Q: A lysine projects from a helix at this site on the target, the HTH-type transcriptional repressor YtrA from Actinomycetota. The binder is a nanobody.

Target sequence: MIHFTVSPSSGVPPYLQLVHQVEQAIRLGHLTRGDRLPTVKEVARMVAVNPNTVLKAYRELEHKGLAQGRPGRGTFVAAEAADPVPEARLRELQDSLAGWIRSARAAGLDADGMTGLFTAALTDTTSKGDDV

Starting nanobody: QVQLQESGGGLVQAGGSLRLSCAASGYLSSDYLMGWYRQAPGKEREFVAAIDWEGSTWYADSVKGRFTISRDNAKNTVYLQMNSLKPEDTAVYYCAALNESDINDEYWGQGTQVTVSS

Backbone model:
Amino acid sequence: MIHFTVSPSSGVPPYLQLVHQVEQAIRLGHLTRGDRLPTVKEVARMVAVNPNTVLKAYRELEHKGLAQGRPGRGTFVAAEAADPVPEARLRELQDSLAGWIRSARAAGLDADGMTGLFTAALTDTTSKGDDV
Amino acid sequence: QVQLQESGGGLVQAGGSLRLSCAASGYLSSDYLMGWYRQAPGKEREFVAAIDWEGSTWYADSVKGRFTISRDNAKNTVYLQMNSLKPEDTAVYYCAALNESDINDEYWGQGTQVTVSS
């Protein structure tokens, strides 16, 4: 079962945070076509948001073709990852990231510091590509 | 097939109270979340409160501590007790039943006017 989280301080609307998490779960192979998403009220309880926020997220997923409501049965994943990362490659990346996190923590970075450094690194990689 | 009928709206002085009722004609399964929404002229419809079959509740921050949602499952009726009313609570109040098992299955009432005078 997918585990949702919502950050009230992220600057991203809660419904869109839910949409992004489903998108990433599909991309990473944690959700596949035919999987049932949690009910609107289960998600609302899980992340402490009103049910209308969850319904908005699920309707957005349906608009994107990533989910489909089935009368009387619930809401289901309607898409596969277009270009899935092979499981072995993903495990290698996860192991490398775990090592990086241990090193960053030992250097005194908290979660915000790690997020900032990672985000800066992503931006720098994109900027170098653009300069070529 | 299912119709929602609101009642209990009207004119009230600031600081007063009203109780809205929403009766459902027809069958609503335990998969429906019942709720209240409101819309003032020229504004978007906004969430007020919701309640599930088991009695769990959610409230908009603007009404917490003043409004109470409740339900009687035997009567297929949902209530909104509105206390300490303010002029900014003036709106058309809509009852809704939203099916979490089918995100495109929803019912709305016709709305009832609540007017709070200063």

What surrounds that lysine?

A: It is the target's Lys41, and the site also includes helical Arg45, Leu55, Arg59 and Glu62, and a loop at Pro71 and Gly72. Numbering is sequential along each chain, without an antibody scheme. All structures and binding outcomes here are predicted, not measured.

Q: The first round tries Glu100Tyr in CDR3. The glutamate rests on the target's Thr39, Val40 and Lys41, hydrogen bonds to Thr39 and the Lys41 backbone, and forms a salt bridge with Lys41. What happens?

A: Predicted binding is reduced, and the model cannot place the nanobody reliably. A bulky ring probably fits poorly among these close polar contacts.

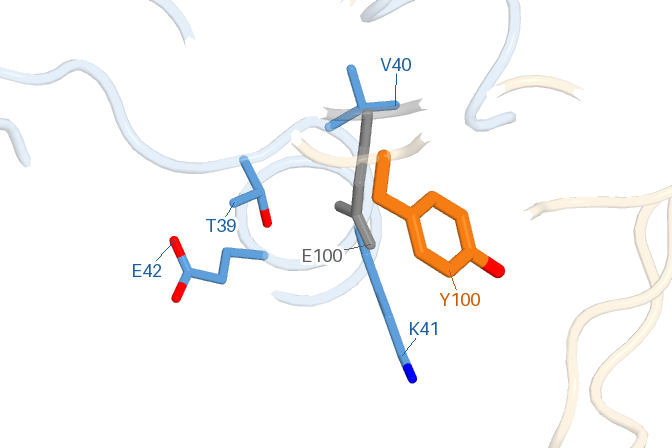
Glu100Tyr near the target's Thr39, Val40 and Lys41, with the old side chain gray, the new one orange and target residues blue. Throughout, dashed lines are the polar contacts of just the one model drawn; the description keeps to bonds found in a majority of the models.

Q: What about Asp52Phe in CDR2, where the aspartate lies against the target's Lys41?

A: Predicted binding is essentially unchanged, so the starting design remains the running best. The ring touches the target's Lys41 and Pro51, and the binder's Trp58 gains contacts. However, the binder's Leu33 leaves Pro51 and its Glu100 loses the salt bridge, so gains and losses may cancel.

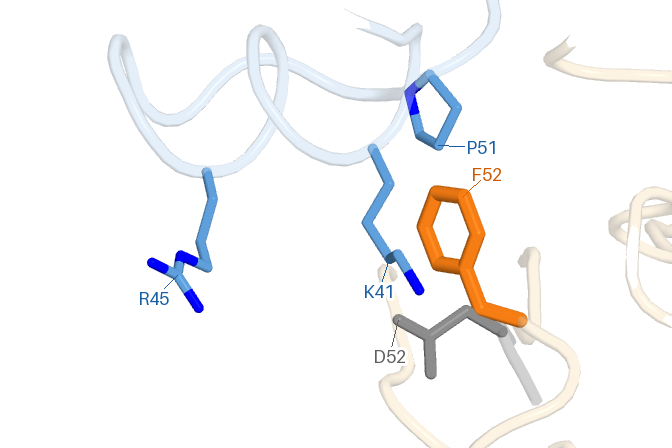
Asp52Phe beside the target's Lys41, Arg45 and Pro51.

Q: Leu98 in CDR3 sits against the target's Leu55. How does Leu98Ile fare?

A: Predicted binding stays about level, and the mutation is not kept. Isoleucine reaches the same leucine, suggesting that either hydrophobic shape serves.

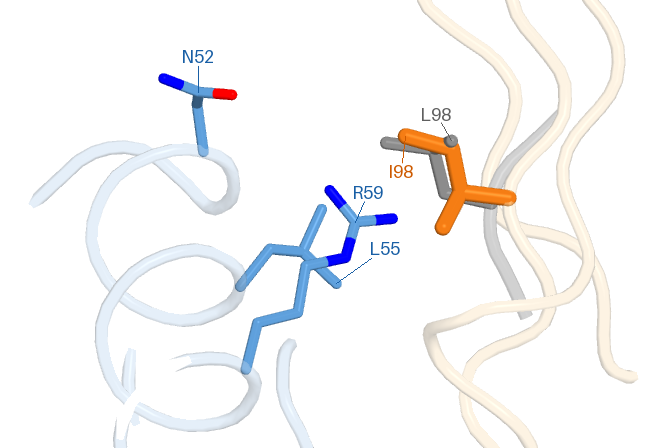
Leu98Ile with the target's Asn52, Leu55 and Arg59.

Q: Next come Glu54Lys in CDR2 and Asp102Thr in CDR3. The glutamate pairs with the target's Lys41, and the aspartate touches its Pro71.

A: Together they are predicted to impair binding, with no dependable pose. A lysine facing another lysine could be repelled, but the two mutations' effects cannot be separated.

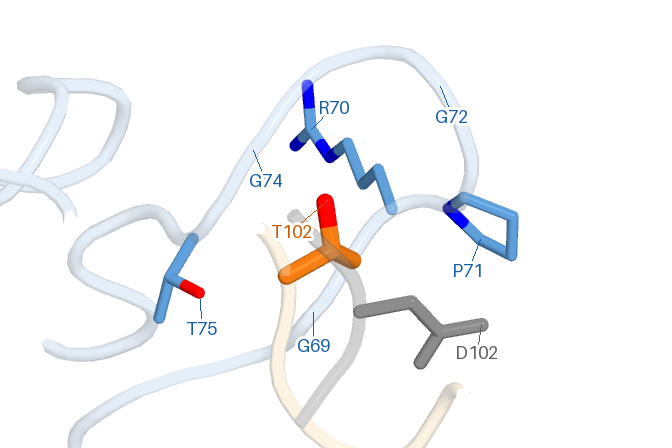
Asp102Thr beside the target's Arg70, Pro71 and Gly72.

Q: And Asp102Ile with Asn104Trp? These CDR3 positions respectively touch the target's Pro71 and hydrogen bond to its Glu62.

A: This variant is predicted to bind more weakly, and its placement is uncertain. Both mutations put hydrophobic groups where small polar ones sat, and either could be responsible.

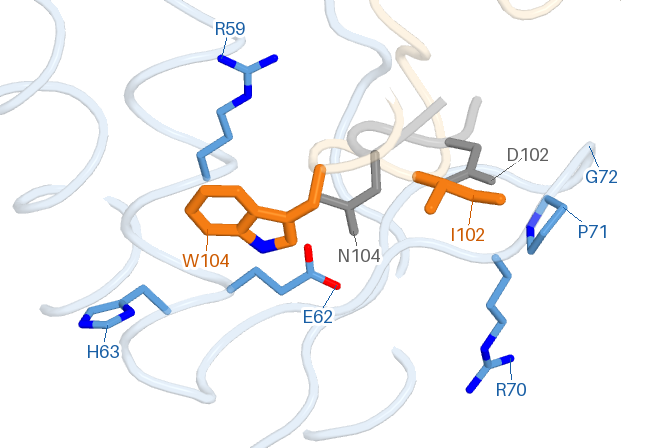
Asn104Trp and Asp102Ile near the target's Arg59, Glu62 and Pro71.

Q: Trp58 in CDR2 lies across the target's Ala44, Arg45 and Pro51. What does Trp58Asp do?

A: It is predicted to impair binding, leaving no convincing pose. Aspartate might complement the arginine, but it probably cannot replace the ring's broad nonpolar surface.

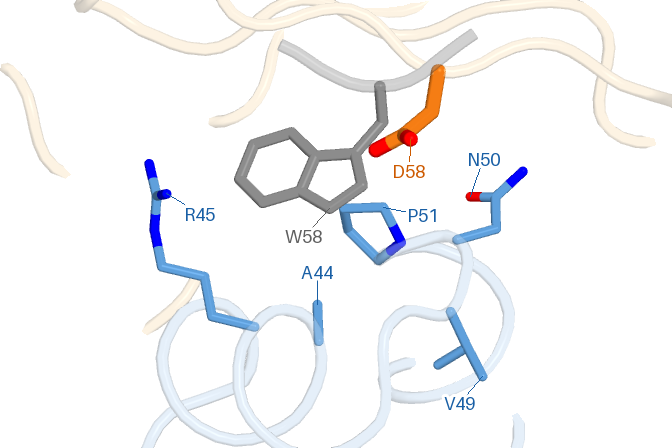
Trp58Asp facing the target's Ala44, Arg45 and Pro51.

Q: Now Ser101Trp and Ile103Asp, both in CDR3. The serine touches the target's Gly72 and bonds backbone to backbone with Gly74. The isoleucine contacts the target's Leu55, Tyr58, Arg59 and Glu62, and its backbone bonds to Arg59.

A: Predicted binding falls, and the pose is unresolved. Putting a charge against a largely hydrophobic patch is a plausible cause, though tryptophan may also crowd the loop.

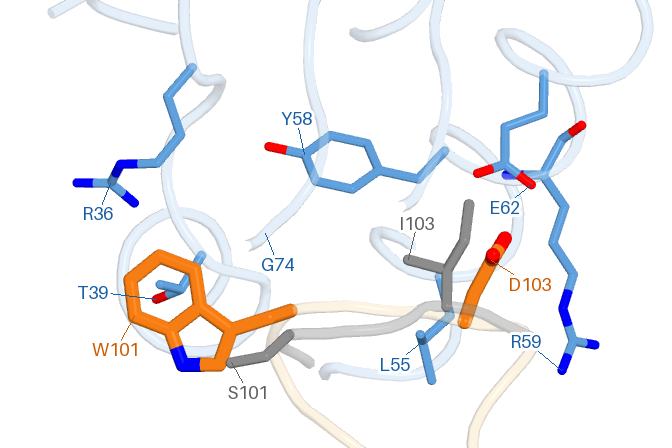
Ile103Asp and Ser101Trp near the target's Thr39, Leu55, Tyr58 and Gly74.

Q: Suppose Ser101Trp, at that same glycine contact, comes with Glu106Asp, which shortens a CDR3 residue paired with the target's Arg59?

A: Weaker binding is predicted, again without a trustworthy pose. Tryptophan is common to both of these rounds, but a shorter acid could also struggle to reach the arginine.

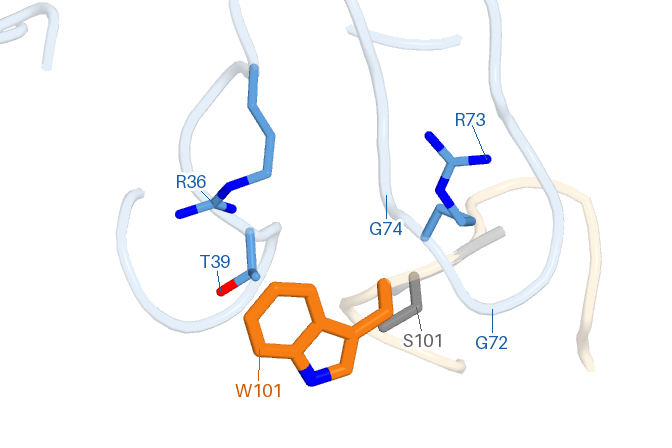
Ser101Trp beside the target's Thr39, Gly72 and Gly74.

Q: What of Glu100Asn, replacing the glutamate that spans the target's Thr39 to Lys41 and forms a salt bridge there?

A: Predicted binding is improved, making this the running best. Asparagine gives up the salt bridge, keeps the hydrogen bonds to the target's Thr39 and Lys41 backbone, and adds one to the Val40 backbone. The binder's Ser101 slips off the target's Gly72. Considering tyrosine's result too, a compact hydrogen-bonding group seems to matter more here than charge.

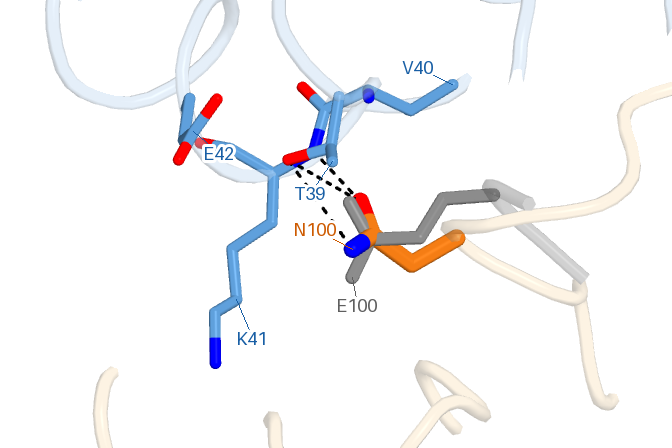
Glu100Asn against the target's Thr39, Val40 and Lys41.

Q: With Asn100 in place, the next round combines Leu98Ile and Asn104Leu. The old residues touch the target's Leu55 and hydrogen bond to its Glu62, respectively.

A: Predicted binding drops sharply, and no reliable pose emerges. Leu98Ile alone was neutral in the starting design, so suspicion falls on Asn104Leu, whose side chain cannot hydrogen bond.

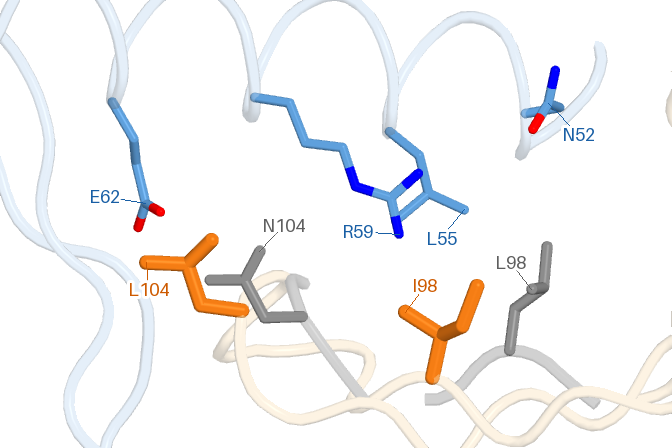
Leu98Ile and Asn104Leu with the target's Leu55, Arg59 and Glu62.

Q: How about Asp52Tyr with Ser101Asp? In the running best, Asp52 forms a salt bridge with the target's Lys41, and Ser101 keeps its backbone bond to the target's Gly74.

A: The pair is predicted to bind much more weakly, with its position in doubt. Tyrosine removes a charge pair, while the new aspartate adds charge beside the binder's Asp102. Either might be costly.

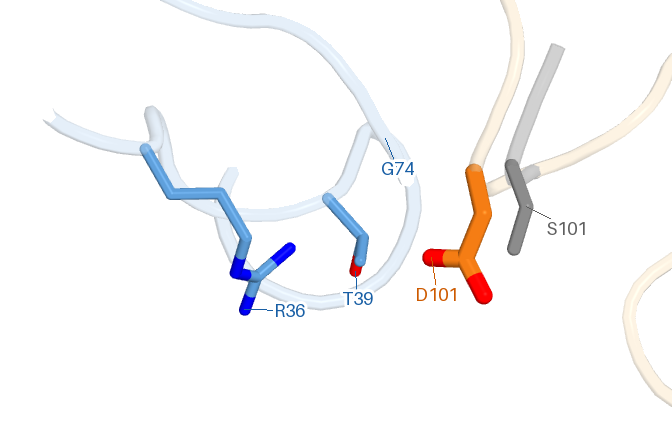
Ser101Asp near the target's Arg36, Thr39 and Gly74.

Q: Ile103Val trims one carbon from the residue touching the target's Leu55, Tyr58, Arg59 and Glu62. Does that register?

A: Yes, predicted binding is reduced. Valine keeps the target's Leu55 and Tyr58 and the backbone bond to Arg59, but no longer packs against Arg59 or Glu62. It probably fills the space less completely.

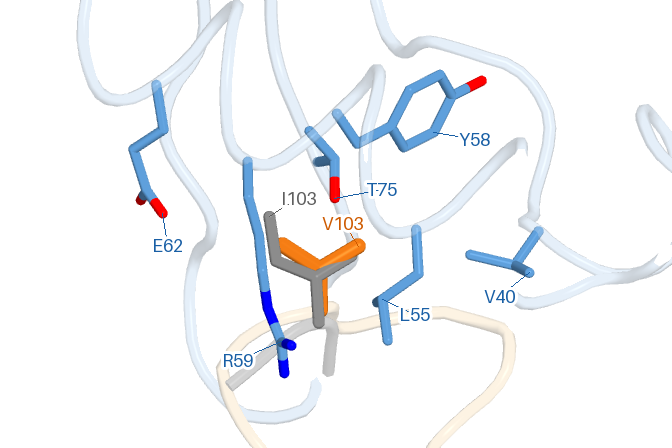
Ile103Val among the target's Leu55, Tyr58, Arg59 and Glu62.

Q: Then Ser56Asp in CDR2 joins Ser101Ile. Ser56 now only grazes the target's Arg45, while Ser101 has the backbone bond to its Gly74.

A: These are predicted to improve binding, and both enter the running best. Asp56 forms a salt bridge with the target's Arg45. Ile101 trades the Gly74 bond for packing against the target's Thr39, and the binder's Asp102 gains a bond to the target's Gly72 backbone. Charge pairing and added packing could each contribute.

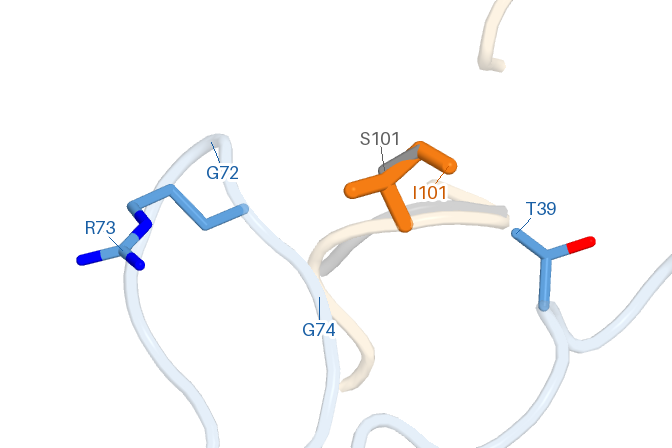
Ser101Ile beside the target's Thr39, Gly72 and Gly74.

Q: What happens with Asp52Phe and Leu98Ile on this background? Asp52 now pairs with the target's Lys41 and Arg45, and Leu98 still meets its Leu55.

A: The variant is predicted to bind more tightly and becomes the running best. Phe52 covers the target's Lys41, Ala44 and Pro51, while Ile98 retains Leu55. The binder's Glu54 picks up the target's Arg45, and Trp58 extends to its Ala48 and Val49, though a few contacts elsewhere lapse, including the Asn100 side-chain bond to the target's Val40.

Each mutation was neutral alone in the starting design, so context seems important. Perhaps the binder's Glu54 and Asp56 now satisfy the positive charges, freeing position 52 for packing.

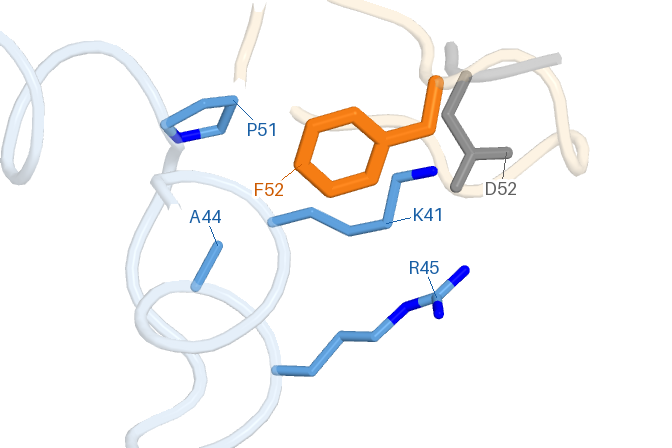
Asp52Phe with the target's Lys41, Ala44, Arg45 and Pro51.

Q: Within CDR2, what about Ala50Pro and Glu54Ala? Ala50 just brushes the target's Pro51, and Glu54 bridges its Lys41 and Arg45.

A: Predicted binding is reduced. The new proline and the binder's Leu33 reach the target's Pro51, but Ala54 makes only glancing contact with Arg45. The lost salt bridges likely outweigh the added packing, although proline could also strain the backbone.

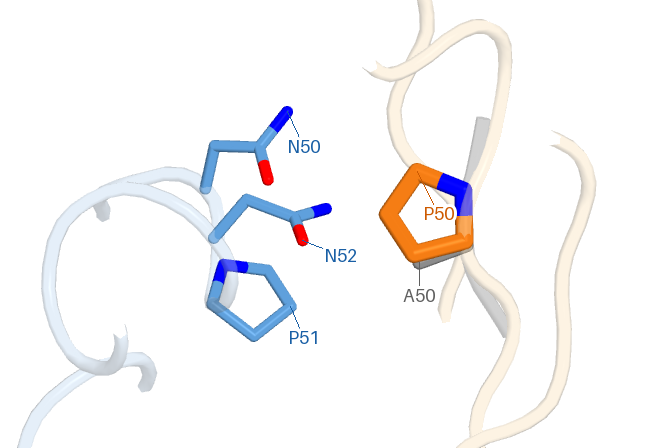
Ala50Pro near the target's Asn50, Pro51 and Asn52.

Q: And Phe52Asn with Glu54Val? The ring covers the target's Lys41, Ala44 and Pro51, and the glutamate holds those same salt bridges.

A: A large loss of binding is predicted, with no credible pose. Removing both the ring and the charge presumably leaves this helix poorly complemented.

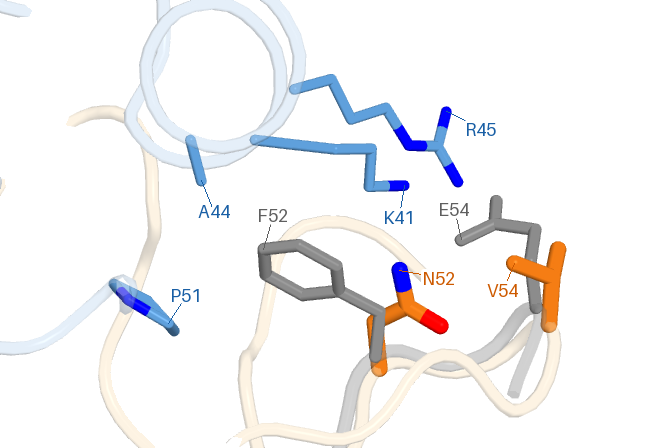
Phe52Asn and Glu54Val, laid onto the earlier design's pose, near the target's Lys41, Ala44, Arg45 and Pro51.

Q: Consider Ser30Tyr in CDR1 with Asp102Tyr. The serine scarcely reaches the target's Lys41, while the aspartate touches its Pro71 and bonds to its Gly72 backbone.

A: They are predicted to impair binding severely. Tyr30 still hardly meets the target. Tyr102 spreads over the target's Arg70, Pro71, Gly72 and Gly74, but the hydrogen bond is gone. The binder's Asn100 also loses its bonds to the target's Thr39 and Lys41, and Ile103 shifts from the target's Leu55 toward Glu62. The ring may gain contact by pushing CDR3 out of position.

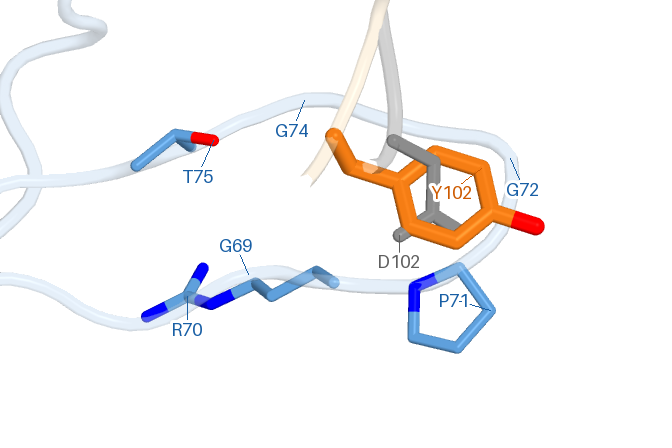
Asp102Tyr against the target's Arg70, Pro71, Gly72 and Gly74.

Q: Which design is best overall?

A: The one carrying Asp52Phe, Ser56Asp, Leu98Ile, Glu100Asn and Ser101Ile. It is predicted to bind far more tightly than the start, with a confidently modelled interface.

Final nanobody: QVQLQESGGGLVQAGGSLRLSCAASGYLSSDYLMGWYRQAPGKEREFVAAIFWEGDTWYADSVKGRFTISRDNAKNTVYLQMNSLKPEDTAVYYCAAINNIDINDEYWGQGTQVTVSS

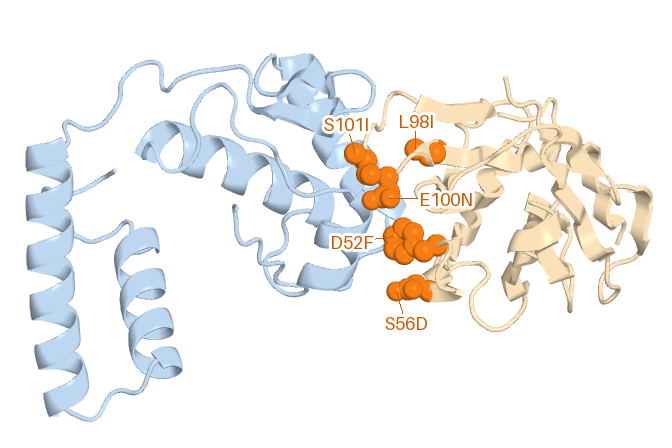
The whole final complex, with the target pale blue, the binder pale orange and side chains that differ from the start as orange spheres.

Q: What does this target want from a binder?

A: The predictions favor acids at binder positions 54 and 56, facing the target's Lys41 and Arg45. Beside them, aromatic Phe52 and Trp58 cover the target's Ala44 and Pro51, while framework Tyr37 and Phe47 meet its Asn52.

In CDR3, they favor a compact amide at 100 for the target's Thr39 and nearby backbone, and aliphatic residues at 98, 101 and 103, with isoleucine preferred to valine at 103. The best design also retains Asp102, Asn104 and Glu106 as polar partners for the target's Gly72, Glu62 and Arg59.

The predictions argue against tyrosine at binder position 100, aspartate at 58 and a smaller side chain at 103. Less certainly, since these mutations came in pairs, they disfavor tryptophan or aspartate at 101, losing the acid at 54 or 102, and hydrophobic replacements at 104.